# Tuning a nanobody against a WYL domain-containing protein

The target was a WYL domain-containing protein from Desmospora, and the sequence used may represent just one of its domains. The binding site lay mostly on strands, where hydrophobic side chains sat among polar ones, with a loop and a short helical stretch alongside.

Target sequence: MIDETLRQAIRQEVPVQMIYLDQKGCITQRWVRVQSISRADILVYCLHKRAYRRFKRERVLAAALEDWSFSRCGMTGSTGMIGVD

Starting nanobody sequence: QVQLQESGGGLVQAGGSLRLSCAAAGRTSSISIMGWFRQAPGKEREFVGTMLLSNGRTYYADSVKGRFIISRDNAKNTVYLQMNSLKPEDTAVYYCAAWMFYIGLGRIEEYWGQGTQVTVSS

Folding the sequences together gives this model.
Amino acid sequence: MIDETLRQAIRQEVPVQMIYLDQKGCITQRWVRVQSISRADILVYCLHKRAYRRFKRERVLAAALEDWSFSRCGMTGSTGMIGVD
Amino acid sequence: QVQLQESGGGLVQAGGSLRLSCAAAGRTSSISIMGWFRQAPGKEREFVGTMLLSNGRTYYADSVKGRFIISRDNAKNTVYLQMNSLKPEDTAVYYCAAWMFYIGLGRIEEYWGQGTQVTVSS
């Protein structure tokens, strides 16, 4: 599920909200653009820090895209995002 | 909306063991992570370990790895810290913490217990 979200973010060129556990035990939320996914790491551009960072895949606790199918602005039963099946 | 209650602290000799408990109450089904931190007098609070509740994966500080074990009882919404081979430098107030993250909302909620004293005598 996390890997699917990260790959979808690459394909759609959209930011990801990422929840990450650092080595000091800080649980952080970051907005990132995912550049690549390797076996152990992900390479991202951190939007707030304006810098490239490498994160351990095992320490990514959650990831989310903006999902317009859950919008409250009058969208119910939306056709969803074409191409995200 | 989450309350955390630590218990199990006390005085123990070096080399001994203690088990701390953290019982969660309130909106507990939304808790994503539970963990332990500690603070010795005059020092900053430091990370001890956490557990991701969805799959039971644990993460530990290097200073406690191999000596401390986090476990849980899902039926009681309780997380434990088994502390073995205790050293005087483990003396601290131990805090339980819980985090909820809401996918799609970009929010993290953080809750802390009151702390329980652990004293390790030489």
């Amino acid at each position: 599920m996390i890997d699917e979200t990260l790959r979808q973010a690459i394909r759609q060129e959209v930011p990801v909200q990422m929840i990450y556990l650092d080595q000091k035990g800080c649980i952080t939320q970051r907005w990132v653009r995912v550049q690549s996914i390797s076996r152990a790491d992900i390479l991202v551009y951190c939007l707030h820090k304006r810098a490239y960072r490498r994160f351990k895949r095992e320490r990514v606790l959650a990831a989310a895209l903006e999902d317009w199918s859950f919008s409250r602005c009058g969208m119910t039963g939306s056709t969803g995002m074409i191409g995200v099946d | 909306q989450v309350q955390l209650q630590e218990s199990g602290g006390g005085l123990v000799q070096a080399g001994g063991s203690l088990r701390l408990s953290c019982a969660a109450a309130g909106r507990t089904s939304s808790i994503s992570i539970m963990g332990w931190f500690r603070q010795a007098p005059g020092k900053e609070r430091e990370f001890v370990g956490t557990m991701l509740l969805s799959n039971g994966r644990t993460y530990y500080a290097d200073s406690v790895k191999g000596r401390f074990i986090i476990s849980r009882d899902n039926a009681k919404n309780t997380v434990y810290l088994q502390m073995n081979s205790l050293k005087p430098e483990d003396t601290a107030v131990y805090y339980c913490a819980a985090w909820m993250f809401y996918i799609g909302l970009g929010r993290i909620e953080e809750y802390w217990g009151q702390g329980t004293q652990v004293t390790v005598s030489s």

Residues are numbered sequentially along each chain, not by an antibody numbering scheme. Every structure and outcome here was predicted, and none rests on a binding measurement.

Initially, the binder's I33 (CDR1) lay against target I27 and L61, and its Y59 (CDR2) against target L21 and L61. From CDR3, W99 met target I27, F101 met target I19 and A62, and I108 met target I19, T28 and Q29. Framework residues F37 and F47 covered the target's loop around G25. Each design was built on, and compared with, the best so far, called the incumbent.

## 1. I33W+T50I

With I33W+T50I, affinity was predicted to fall. Binder I33 had packed against target I27 and L61, while T50 in CDR2 only grazed target L21. The variant could not be placed reliably on the target. The bulky tryptophan may have crowded the interface, but neither mutation was tested alone.

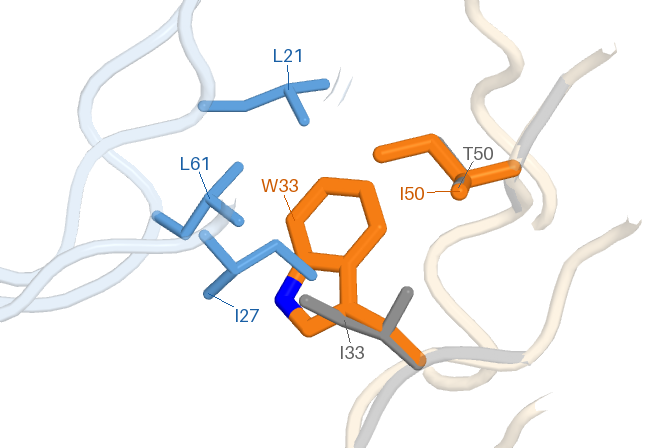
I33W+T50I laid onto the earlier pose, with old side chains in gray, new ones in orange, and target L21, I27 and L61 in blue. Only one of the repeated predictions is pictured each time, with dashes for its possible hydrogen bonds; the description keeps to bonds found in a majority of the models.

## 2. Y59W+R107H

The modelled interface after Y59W+R107H was plausibly as stable as before. Although the pose shifted, tryptophan kept the tyrosine's packing on target L21 and L61 and its hydrogen bond to the target E58 backbone. In CDR3, histidine brushed target Q29, where arginine had brushed Q17 as well. Little changed, and the starting design remained the incumbent.

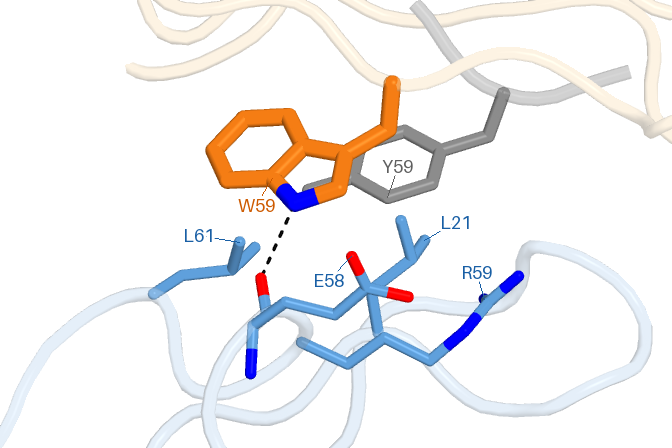
Y59W beside target L21, E58, R59 and L61.

## 3. Y102D+G104I

The predicted outcome for Y102D+G104I was a loss against the incumbent. Both CDR3 residues had only skimmed target Q17, yet the variant had no trustworthy pose. Such light contacts did not explain the result, though replacing a flexible glycine with a branched residue could have distorted the loop.

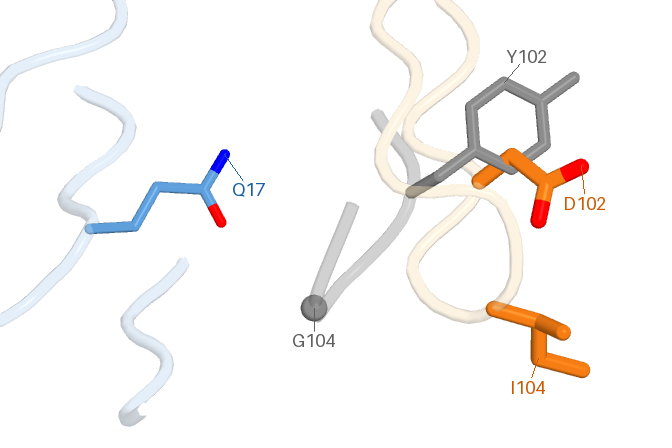
Y102D+G104I laid onto the earlier pose, near target Q17.

## 4. Y59F

Given Y59F, the binder was expected to bind about as well as before. Removing the hydroxyl cost the hydrogen bond to the target E58 backbone, while the ring stayed on target L21 and L61. That suggested the packing mattered more than the bond. The mutation was not kept.

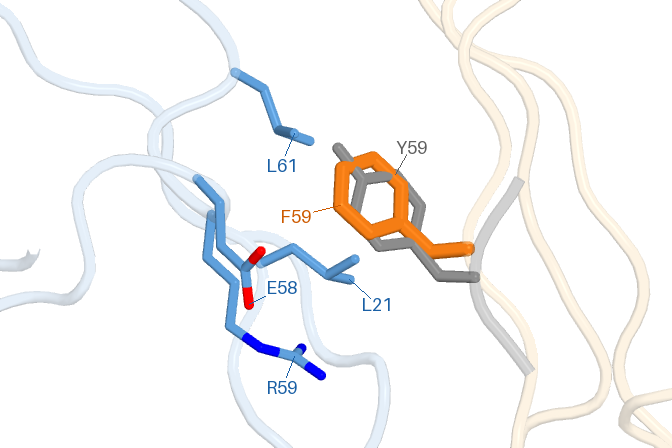
Y59F among target L21, E58, R59 and L61.

## 5. I108Y

Variant I108Y behaved as a compromised binder in the prediction. Isoleucine had nestled against target I19, T28 and Q29, whereas tyrosine left the complex without a dependable pose. A long, rigid ring probably fitted this spot less well than a compact aliphatic group.

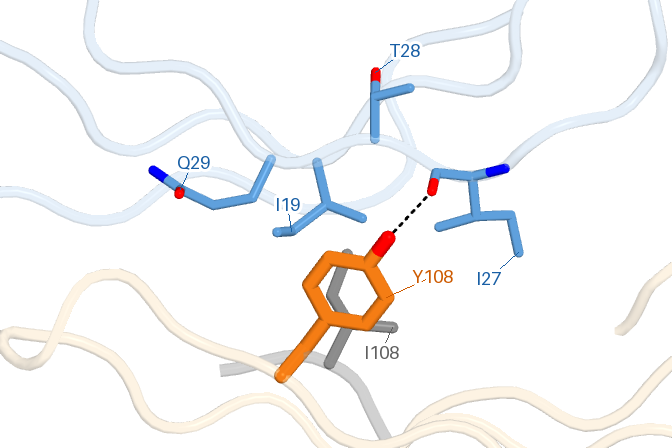
I108Y with target I19, I27, T28 and Q29.

## 6. I103F+R107I

Predicted binding strength for I103F+R107I seemed higher than the incumbent's. Binder I103 had scarcely reached target A64, but phenylalanine spread across target Q17, I19, A62, A63 and A64. Small alanine side chains can leave room for a flat ring to settle. Binder residue 107 went from glancing contacts to a backbone hydrogen bond with target Q29, and binder T50 now packed on target L21. The ring was an appealing explanation, but the mutations came as a pair, and both entered the new incumbent.

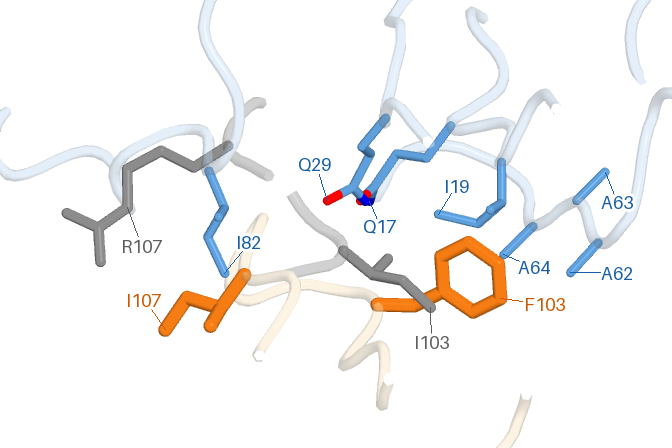
I103F+R107I with target Q17, I19, Q29 and A62 to A64.

## 7. I108V

With I108V, affinity was expected to drop. Isoleucine had packed on target I19, I27, T28 and Q29, while valine, one carbon smaller, only grazed I19 and Q29. The pose shifted, and binder F37 and T50 lost their packing on target G25 and L21, respectively. In this background, the shorter side chain apparently let the binder settle less snugly.

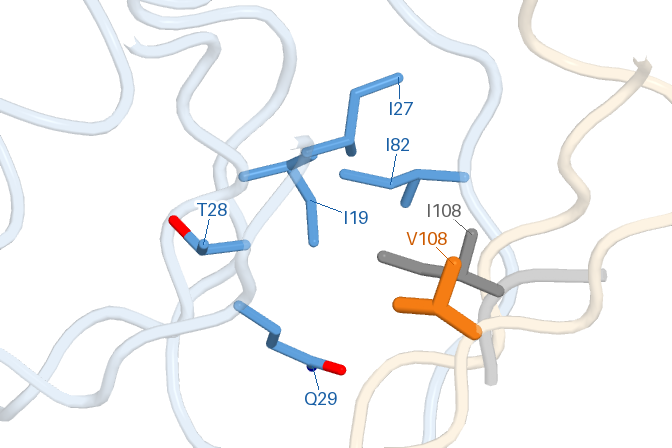
I108V facing target I19, I27, T28 and Q29.

## 8. F103Y

The predicted interface after F103Y was plausibly far less stable. Phenylalanine had covered target I19, Q17 and the alanine run, and adding just a hydroxyl left no reliable pose. The ring's tip may have lacked room for that group, or buried it without a hydrogen-bonding partner.

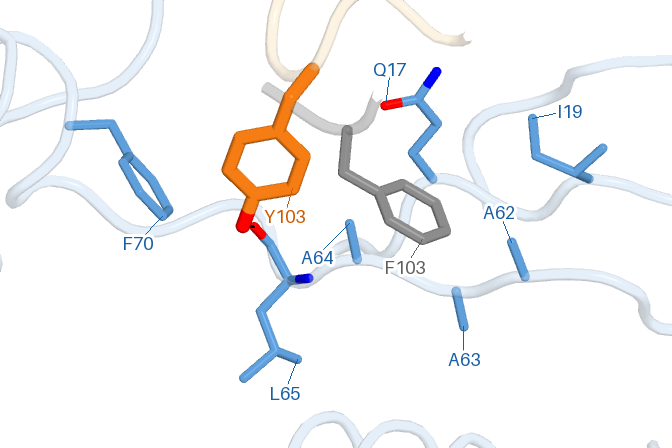
F103Y with target Q17, I19, A62 to A64, L65 and F70.

## 9. I33V

The computed outcome for I33V was a gain over the incumbent. Valine kept the contact with target I27 but gave up L61, which binder F101 picked up as the pose shifted. Binder T50 lost its packing on target L21, and binder I107 its hydrogen bond to target Q29. Trimming CDR1 may have allowed a better overall fit despite those losses. I33V was carried forward.

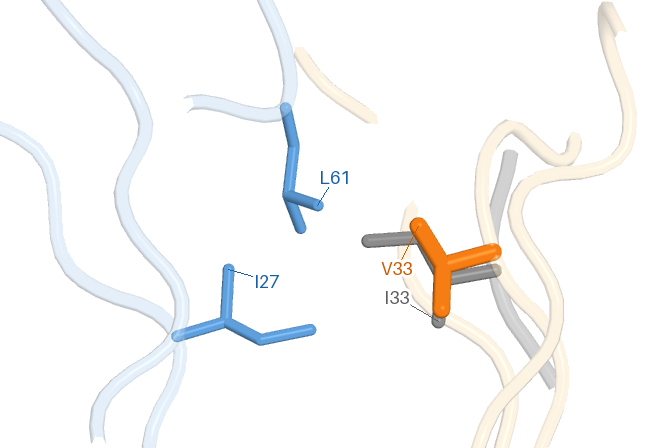
I33V next to target I27 and L61.

## 10. L52Y+Y59W+G106L

Given L52Y+Y59W+G106L, the binder was predicted to bind far worse. In CDR2, residue 52 went from grazing target L61 to packing on A62, and W59 kept much of the tyrosine's role. In CDR3, L106 packed on target Q29 and W31, where glycine had made only faint contacts.

However, the pose shifted: binder F101 lost target L61 and A62, and binder F47 exchanged target K24 for L21. The added bulk seemed to displace useful packing. Since Y59W had been tolerated earlier, the other mutations were likelier causes.

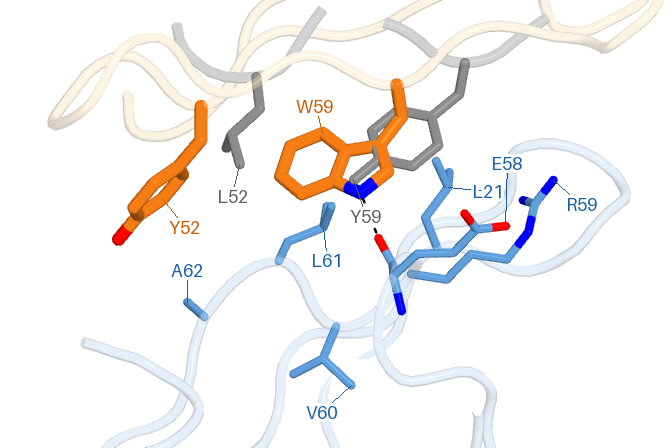
Y59W and L52Y with target L21, E58, R59, L61 and A62.

## 11. F101I

Variant F101I behaved as a severely compromised binder in the model. Phenylalanine had spanned target I19, I27, L61 and A62, but isoleucine reached only I19. Binder I108 also lost its hold on target I19. Being hydrophobic was apparently not enough here, as the patch seemed to need the ring's breadth.

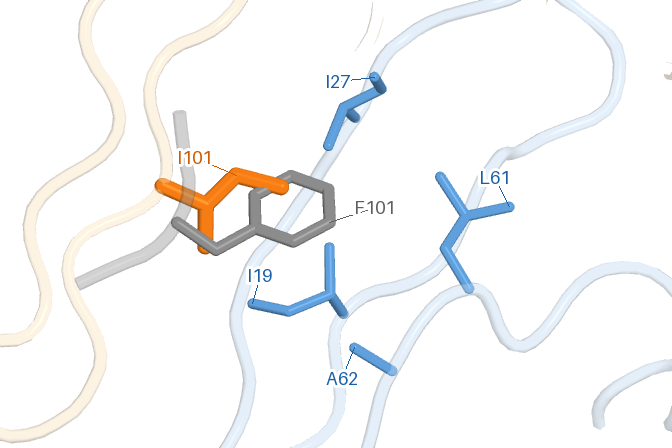
F101I against target I19, I27, L61 and A62.

## 12. R57T+F103R+G106Q

Predicted binding strength for R57T+F103R+G106Q seemed far below the incumbent's. In CDR2, threonine lost the salt bridge that R57 had made with target E58. The binder took a different pose, with R103 and Q106 against target W68 and a backbone hydrogen bond from Q106 to target S69. A charged arginine likely suited the phenylalanine's largely nonpolar site poorly, though the separate effects were unresolved.

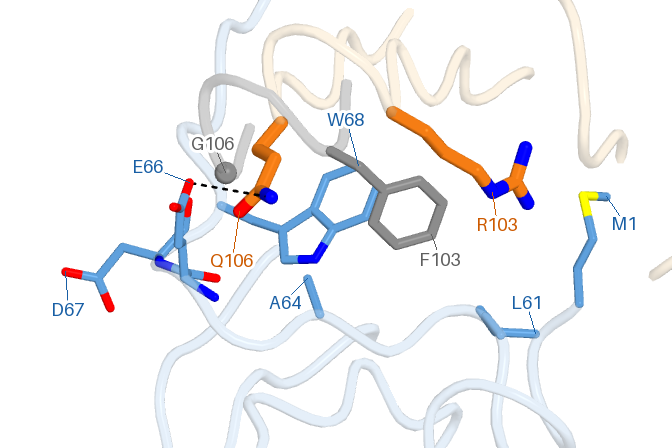
F103R and G106Q, with the old binder laid onto the new pose, near target A64, E66, D67 and W68.

## 13. R57K+F103A+G106A

With R57K+F103A+G106A, affinity was predicted to decline. Lysine preserved the salt bridge to target E58, and A106 brushed target Q17 and Q29 as glycine had. A103, however, made no lasting contact, and the pose shifted. Losing the ring was the most plausible cause, although it was not isolated.

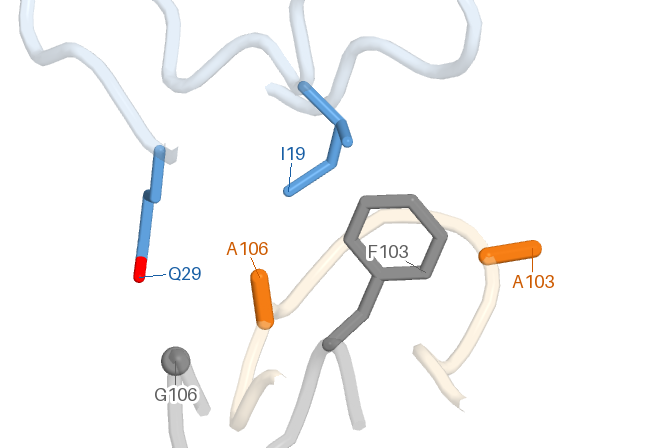
F103A and G106A, with the old binder laid onto the new pose, near target I19 and Q29.

## 14. Y59S+Y102Q

The modelled interface after Y59S+Y102Q was plausibly much less stable. Serine retained a hydrogen bond to the target E58 backbone but lost the packing on target L21, R59 and L61. Binder residue 102 lost its light touch on target Q17, and in the shifted pose binder I108 left target I19 and Q29. Alongside Y59F, this again suggested that the ring outweighed the hydrogen bond, though Y102Q may have contributed.

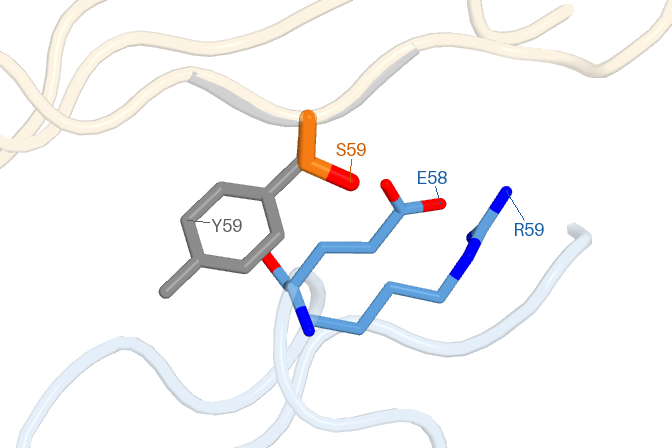
Y59S, with the old binder laid onto the new pose, near target E58 and R59.

## 15. M100I+Y102R+E110Q

The predicted outcome for M100I+Y102R+E110Q was a gain against the incumbent. None of the new CDR3 side chains touched the target steadily, and of the old ones only Y102 had even grazed it, at Q17. The contacts did not explain the gain, which might have involved loop shape or the more positive charge. All three mutations were kept.

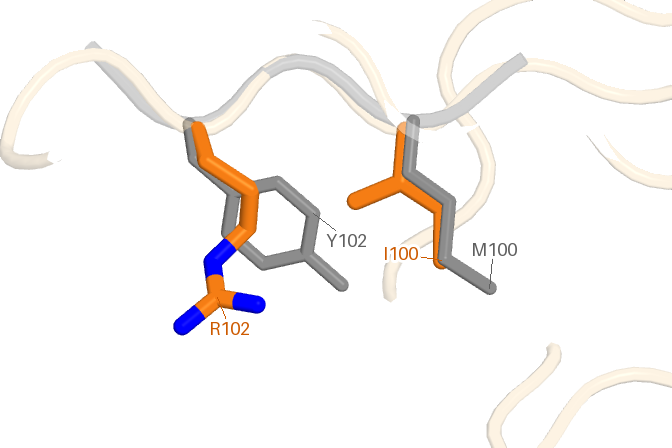
Y102R and M100I, with no target residue close enough to be drawn.

## 16. I108H

Given I108H, the binder was expected to bind worse. Histidine traded the packing on target I19, I27, T28 and Q29 for a hydrogen bond to the I27 backbone. Binder R102 and G104 gained backbone hydrogen bonds to target Q29 and Q17, respectively, while binder F103 lost its own to Q17. The new polar contacts apparently could not replace the aliphatic packing.

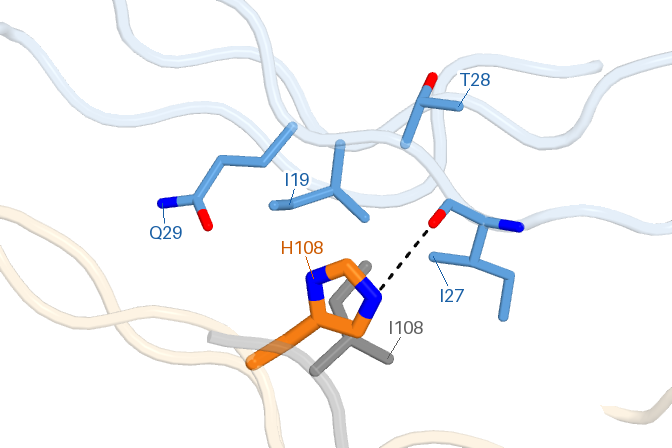
I108H beside target I19, I27, T28 and Q29.

## 17. S32N+I108V

Variant S32N+I108V behaved as an improved binder in the prediction. Residue 32 in CDR1 made no steady contact before or after. Valine packed on target I19 and Q29 but gave up I27 and T28, and binder F101 also lost target I27. These contacts did not account for the gain. Since I108V alone had been predicted to hurt in design 7, S32N or the intervening mutations may have altered its effect. The pair joined the incumbent.

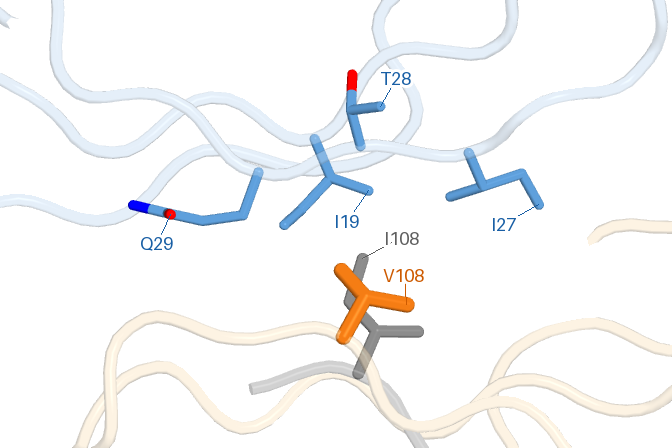
I108V with target I19, I27, T28 and Q29.

## 18. G56D

Predicted binding strength for G56D seemed level with the incumbent's. Neither glycine nor aspartate at this CDR2 position held any steady target contact, so the added charge probably stayed clear of the interface. The mutation was not kept.

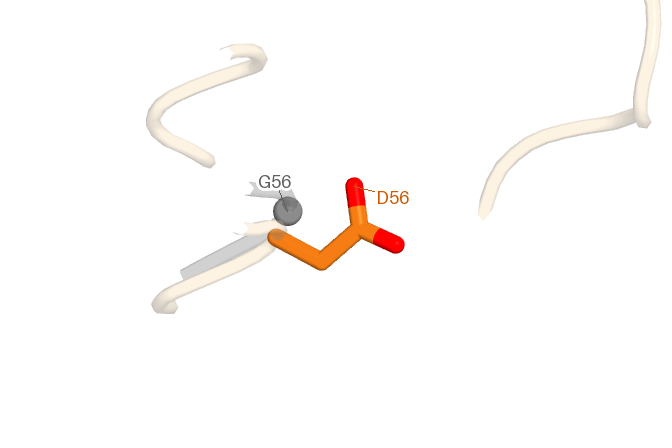
G56D, with no target residue near enough to be drawn.

## What this target wants from a binder

Design 17 was the overall best, carrying S32N+I33V+M100I+Y102R+I103F+R107I+I108V+E110Q. It was predicted to bind far better than the start, with a confidently modelled interface.

Final nanobody sequence: QVQLQESGGGLVQAGGSLRLSCAAAGRTSSINVMGWFRQAPGKEREFVGTMLLSNGRTYYADSVKGRFIISRDNAKNTVYLQMNSLKPEDTAVYYCAAWIFRFGLGIVEQYWGQGTQVTVSS

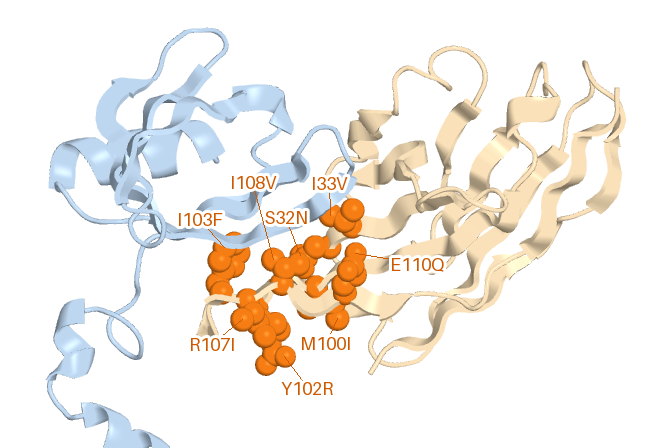
The final complex, with the target in pale blue, the binder in pale orange, and side chains that differ from the start as orange spheres.

The predictions favored nonpolar packing across the target's strands. Phenylalanine suited both binder position 101, over target I19, L61 and A62, and position 103, over target Q17, I19 and A62 to A64. Binder position 59 appeared to need an aromatic ring against target L21 and L61, with its hydrogen bond dispensable.

Compact aliphatic residues were favored nearby: valine at binder 33, against target I27, and isoleucine or valine at binder 108, against target I19 and Q29, depending on the background. Binder F37 and F47 on the target loop, W99 on target I27 and L52 on target L61 completed the interface, but were never varied alone.

The predictions argued against isoleucine at binder 101, tyrosine at 103, and tyrosine or histidine at 108. With less certainty, because other mutations came along, they also disfavored tryptophan at 33, serine at 59, arginine or alanine at 103, and added bulk at 52 and 106. Above all, they favored preserving the aromatic packing over trading it for new polar contacts.